# Designing a minibinder against a Bacillales ricin B lectin domain-containing protein

This site asks a binder to cover exposed hydrophobic side chains while accommodating the charges around them. The target is a ricin B lectin domain-containing protein from Bacillales, possibly shown here as a single domain. Its strands present F97, F99, F108, M110, L115 and M157, bordered by acidic E95, E104 and D112 and basic K159 and K190.

Target sequence: MNTLNWIQSDVYEEMEKAPIGKLKMILGLWIDGKTYWMENRSKEVFPEENISVQIKKESIHSKVSYFRSYITNHADKPRTVKLLLQHRHEYSCREHFSFISPAENVIFHMADSKLFLVNGQLNGKKMEECTIQPYWNIYSDQIWTCRKKGILKYHPMAKGNATSVFSLDAVFDGRGTIEGESWIVRGDSKSEILQYNSLLIGNV

The starting binder has 71 residues and meets the site with two helices and the loop between them.

Starting sequence: MSEKGKSPEEQEKERREQRKKDLKKWIKEAEENIEELEEDQKEKPTKAIKMALEFQRGDLEEYKEELKELE

The two are predicted to dock like this:
Amino acid sequence: MNTLNWIQSDVYEEMEKAPIGKLKMILGLWIDGKTYWMENRSKEVFPEENISVQIKKESIHSKVSYFRSYITNHADKPRTVKLLLQHRHEYSCREHFSFISPAENVIFHMADSKLFLVNGQLNGKKMEECTIQPYWNIYSDQIWTCRKKGILKYHPMAKGNATSVFSLDAVFDGRGTIEGESWIVRGDSKSEILQYNSLLIGNV
Amino acid sequence: MSEKGKSPEEQEKERREQRKKDLKKWIKEAEENIEELEEDQKEKPTKAIKMALEFQRGDLEEYKEELKELE
């Protein structure tokens, strides 16, 4: 009896049964050196921070997952809040890759034969700070050059459990609501998904 | 106001030099990424690695061509 081979086969079968080609977005906030992640929630109130967030997913095309994120400052004070956009495959394996294309200013994710592009913008400002990390680093200091200032540690590629995070600055003059937008484009070629990205950037 | 004093020619030269700097940085990064991916491909070739290599090699070629045109 080869018990080791049976155990290895079961592990590989579970990994192969993972929802391949399904990339999810997890919204987060950075506020004064603290990070909050909204795992599987579309609304959240942060009473200690006087901030609330609402996410609306819109079906604008079969190959595009589009998100509007509304951040509301309830305080009568100016402040900067960073919107964090985490993207990862629900189940990661050694065949999942992610990397930044700096000339295109996009992040690519690849899982098996599936190709994804992620991006976003806020008040006409595009993605500037981003990091690609193994998933186990996401909830640690490893993603920050400076957590106190909210500066992400540039890391251009990761494999296996690859996860991307980029930030968008929400600058409040006082009480009010700011809207960020972000998207996941799925496609069969680099040129196709870049074309969708160009249309989505230009919709502002 | 110092930025008001720049001619269109000076502004274009500055954009060209900044683009050259960016391209050189991106070429180095793409080459490093390709080297890492080629090592991974030797151990276990997968469709994801093949696709990532195609993207990086394509970008590298485009960067080198643009840099040549600017030089």

All structures here are model-generated, and their binding effects are computed, not measured. Each variant is built on and compared with the template, the best design so far. Edits are always in the binder, and every residue mentioned with a number above 71 belongs to the target.

## The P102 loop and the M110 surface

The first variant is W26Y, in helix 1, where tryptophan rests on target P102 and A103. It is predicted to be deleterious. The model cannot place this binder with confidence, so the new contacts are unknown. The starting interface may be too marginal to tolerate a smaller ring here.

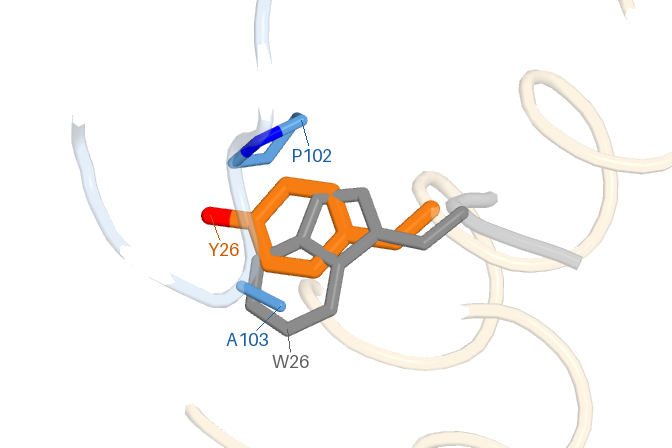
W26Y beside target P102 and A103, with the old side chain in gray, the new one in orange and target residues in blue. The close-ups each come from a single predicted structure, whose polar contacts are dashed; the description keeps to bonds found in a majority of the models.

K25M and M51L come next, as a pair. K25 has no consistent partner on the target, while M51, in helix 2, lies against M110 and S113. The variant is less likely to bind, by the model, and again has no reliable placement. Branched leucine may fit less easily than flexible methionine, but the edits cannot be separated.

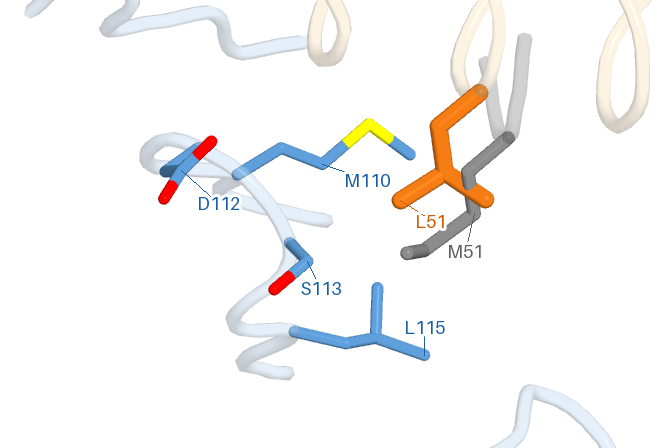
M51L with target M110, D112, S113 and L115.

Another variant combines K25M and W26Y with A48L, replacing an alanine that touches target F97. The combination is computed to be unfavorable, and its binding mode is uncertain. Since the other edits both appear in the earlier unfavorable variants, this says little about leucine at 48.

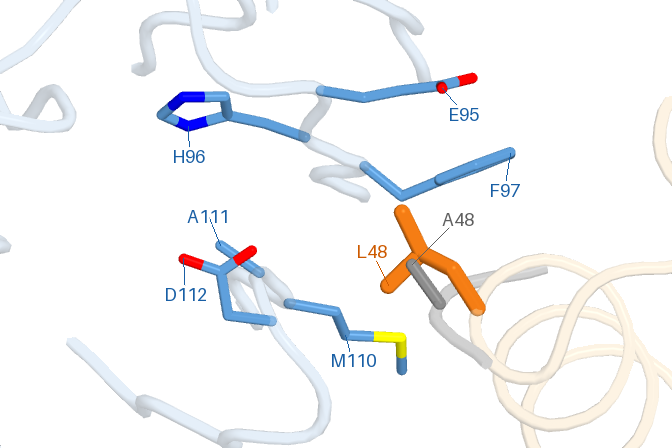
A48L with target E95, H96, F97, M110, A111 and D112.

Y63L changes a helix 2 tyrosine that contacts target A103. This edit is predicted to stabilize the complex and is carried into the template. L63 reaches both P102 and A103, and binder D59 gains a hydrogen bond to the A103 backbone. W26 trades A103 for Y154, while E29 loses its hydrogen bond to Y154. A compact aliphatic side chain probably lets the helix settle better against this loop.

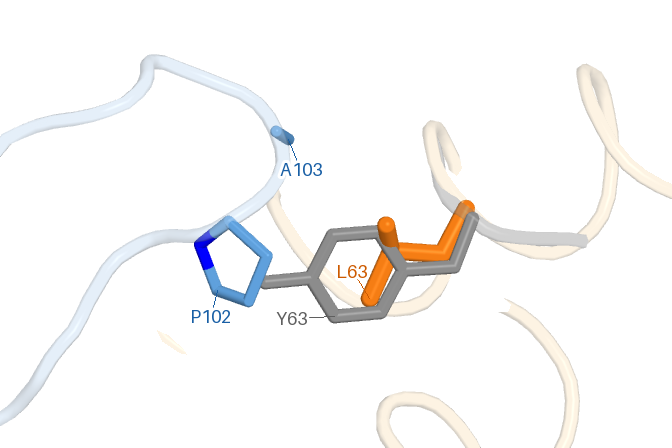
Y63L near target P102 and A103, with the old binder laid onto the new pose.

## The charged rim and the hydrophobic center

I49W and E62Q are made together. I49 sits on target F97, and E62 touches A103 with its negative charge close to E104. The pair is predicted to boost binding greatly, and both edits join the template. W49 stays on F97, while Q62 now hydrogen-bonds to E104. Binder A48 gains contact with M110 and D112, including a backbone hydrogen bond to D112. Turning repulsion into a hydrogen bond is an attractive explanation, although the larger ring at 49 may contribute.

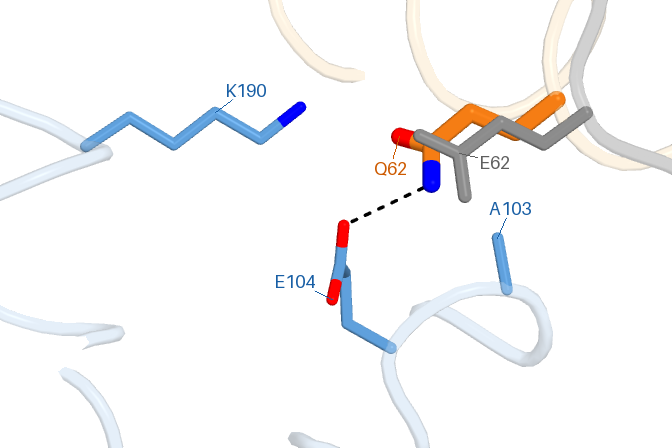
E62Q with target A103, E104 and K190.

D40M and D59E alter two binder aspartates. D40 forms a salt bridge with target K159, and D59 hydrogen-bonds to S101 and touches A103. The variant is much less likely to bind, by the model. M40 still touches K159 but cannot pair with its charge. E59 keeps the S101 bond and adds one to the A103 backbone, yet A48 loses its hold on M110 and D112. The missing salt bridge may be responsible, or the longer glutamate may displace the helix.

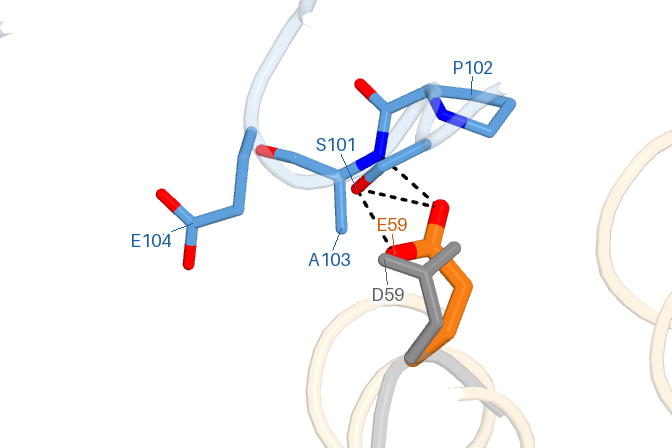
D59E with target S101, P102, A103 and E104.

F55W enlarges the ring that helix 2 sets among target F99, F108, M110, L115 and K190. It is predicted to be strongly deleterious. W55 keeps all these neighbors and adds I193, while binder M51 shifts from S113 to L115. The contacts alone do not explain the penalty, though the indole may be awkward to accommodate in this template.

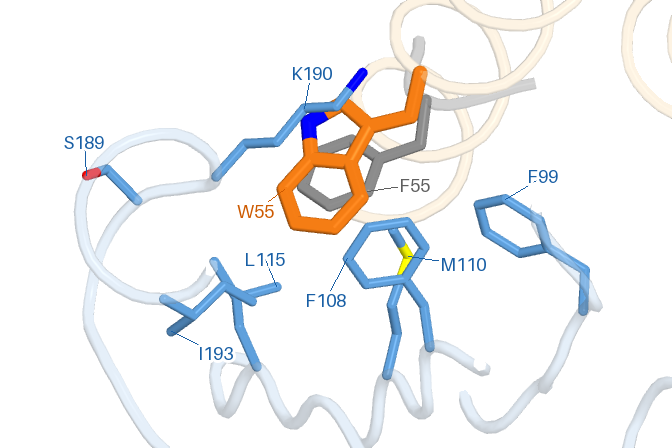
F55W with target F99, F108, M110, L115, S189, K190 and I193.

## Around F97 and M157

The next variant carries E29H, N33S and A48F. In helix 1, E29 touches target Y154 and N33 touches M157. A48 lies against F97, M110, A111 and D112, with its backbone bonded to D112. The set is computed to be favorable, and all three edits enter the template. H29 covers Y154 and P156, and S33 stays on M157. F48 extends to E95 and H96, although the backbone bond disappears. Binder W49 also picks up K159, A52 meets M110 and Q56 meets F97. Broader packing is a plausible cause, but no single edit can be credited.

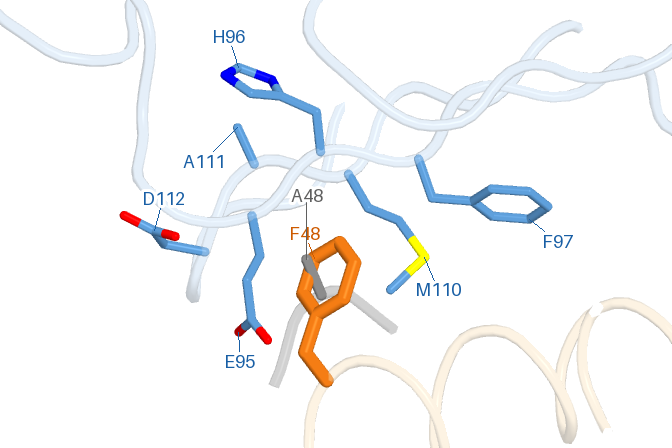
A48F with target E95, H96, F97, M110, A111 and D112.

W26Y and F55W return, now with F48L. W26 rests on target P102 and Y154, F48 spans E95 to F97 and M110 to D112, and F55 occupies the hydrophobic center. The combination is predicted to be neutral, so the template stays. Y26 and W55 keep their predecessors' partners, while L48 retains only E95, H96 and M110. The earlier penalties of W26Y and F55W therefore seem to depend on context. The revised template may be more tolerant, or the smaller residue at 48 may give W55 room.

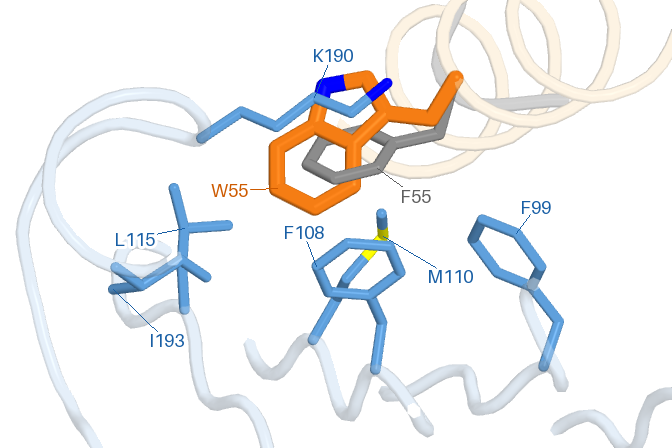
F55W with target F99, F108, M110, L115, K190 and I193.

F48R, W49D and Q56W all change residues that touch target F97. F48 also covers the M110 patch, W49 reaches K159, and Q56 contacts F99. Together they are predicted to destabilize the complex severely. R48 hydrogen-bonds to the backbone of R94, E95 and H96, but brings positive charge near K159. D49 leaves F97 and pairs with K159, while binder E36 loses its own salt bridge to that lysine. W56 lies on F99 and P156. The new polar bonds probably fail to repay the lost hydrophobic cover of F97.

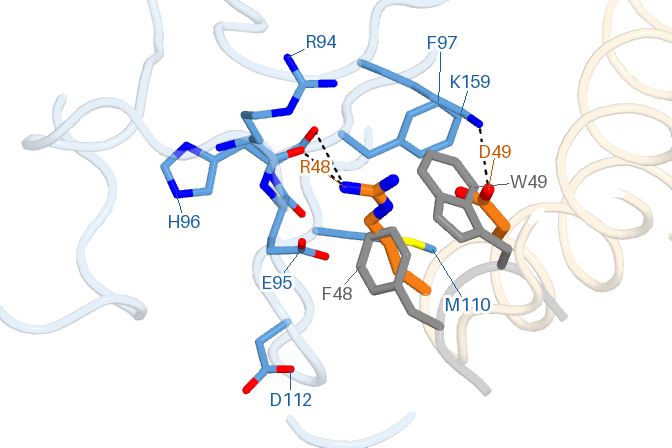
F48R and W49D with target R94, E95, H96, F97, M110, D112 and K159.

F48V, on its own, shrinks the side chain spread between target E95 and D112. Predicted binding is essentially unchanged, and the template keeps F48. V48 touches E95, F97 and D112, and binder T46 regains packing against E95. A small hydrophobic residue apparently suffices, despite the reduced coverage.

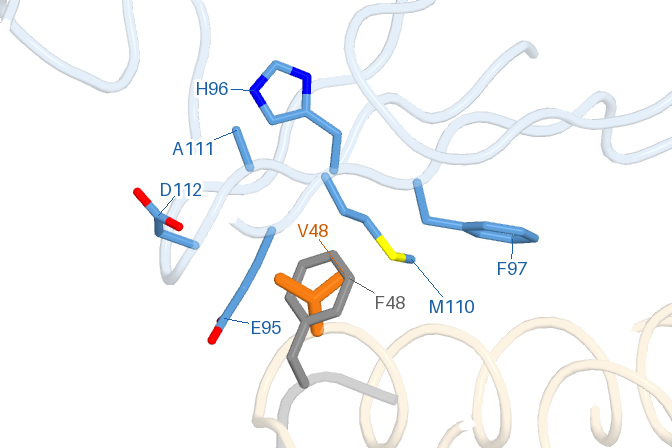
F48V with target E95, H96, F97, M110, A111 and D112.

S33T, E36H and L37M run along helix 1. S33 and E36 touch target M157, E36 also forms a salt bridge with K159, and L37 sits on F97. This variant is predicted to diminish binding. T33 and M37 keep the same partners, but H36 only grazes K159. Loss of the charge pair is the likeliest reason, though it is not tested alone.

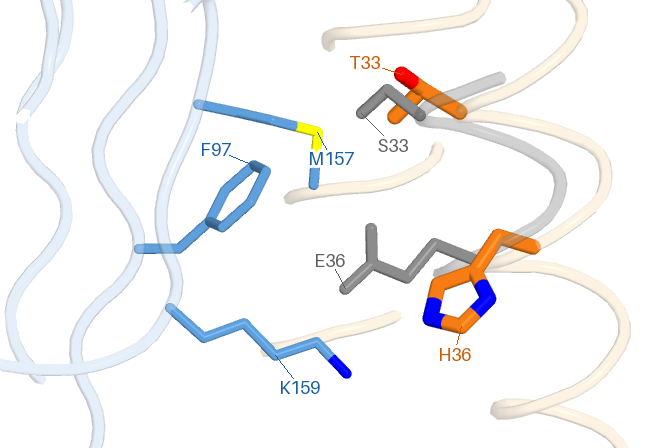
E36H and S33T with target F97, M157 and K159.

W49L removes the indole lying against target F97 and K159. The edit is predicted to be neutral and is not retained. L49 makes no persistent target contact, so this template seems not to need the ring. That hints that E62Q mattered more in the earlier pair, although the surroundings have since changed.

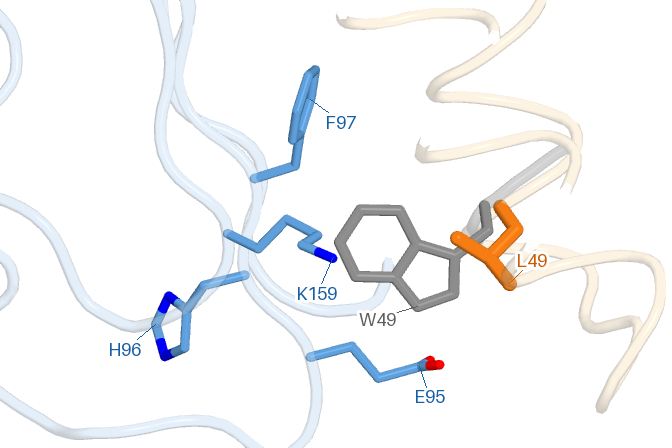
W49L with target E95, H96, F97 and K159.

F48L is next combined with Q56N and K68A. F48 covers the target's F97 and M110 patch, Q56 touches F97 and F99, and K68 has no regular contact. The variant is about as likely to bind as the template, by the model, and is set aside. L48 holds E95, F97 and M110, N56 keeps only F99, and A68 stays clear of the target. Binder L37 regains M157, which may offset the trimmed packing.

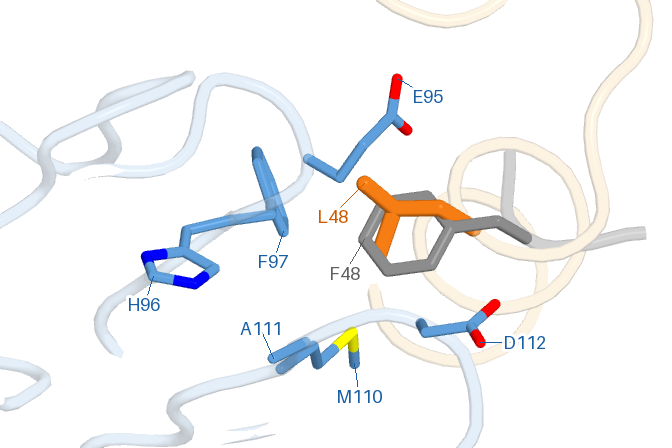
F48L with target E95, H96, F97, M110, A111 and D112.

A related variant joins F48L and Q56N with W49I, changing three side chains that contact target F97. It is computed to be neither favorable nor unfavorable, leaving the template in place. I49 has no lasting contact and N56 touches only F99, but L48 covers E95, H96, F97 and M110. Enough of F97 probably remains covered.

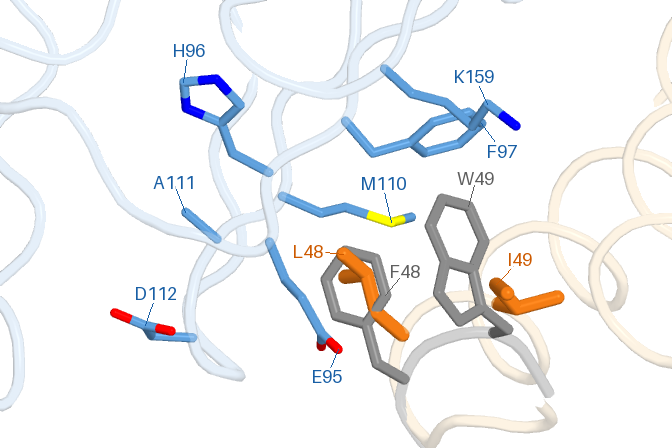
F48L and W49I with target E95, H96, F97, M110, A111, D112 and K159.

H29F, T46N and F48I are applied together. H29 rests on target Y154 and P156, T46 in the binder's loop hydrogen-bonds to E95, and F48 lies across the F97 and M110 patch. The result is predicted to be deleterious, and the edits are dropped. F29 keeps the same partners, but N46 scarcely reaches E95, and I48 contacts only E95, M110 and A111. Binder S33 also leaves M157. Because other aliphatic residues are tolerated at 48, the lost hydrogen bond or the edit at 29 may matter more.

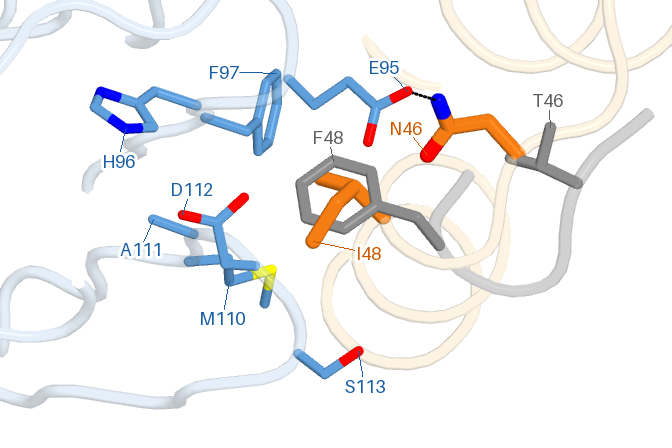
F48I and T46N with target E95, H96, F97, M110, A111, D112 and S113.

## What the target wants

The best design carries E29H, N33S, A48F, I49W, E62Q and Y63L. Its interface is modelled with confidence, and it is predicted to be far more likely to bind than the starting design.

Final sequence: MSEKGKSPEEQEKERREQRKKDLKKWIKHAEESIEELEEDQKEKPTKFWKMALEFQRGDLEQLKEELKELE

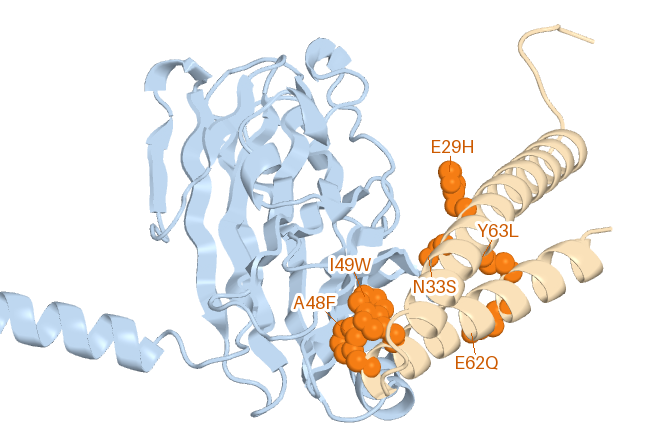
The final complex, with the target in pale blue, the binder in pale orange and side chains that differ from the start as orange spheres.

The predictions favor a hydrophobic center, with binder F55 among target F99, F108, M110 and L115, and with L37, M51 and A52 covering F97 and M110. Phenylalanine is the safer choice at 55, since tryptophan is tolerated only in one combination. Positions 48 and 49 accept hydrophobic side chains of varied size. At the target's P102 loop, the model prefers leucine to tyrosine at 63, and the best design keeps aromatic rings at 26 and 29 against P102, Y154 and P156.

Around the rim, the predictions favor matched polar partners: acidic binder residues at 36 and 40 for K159, threonine at 46 for E95, aspartate at 59 for S101 and neutral glutamine at 62 for E104. These preferences come from combined edits and are less certain individually. The changes to avoid, by the model, are placing an acid beside E104, removing the acids that face K159, and replacing the hydrophobic cover of F97 with charged side chains.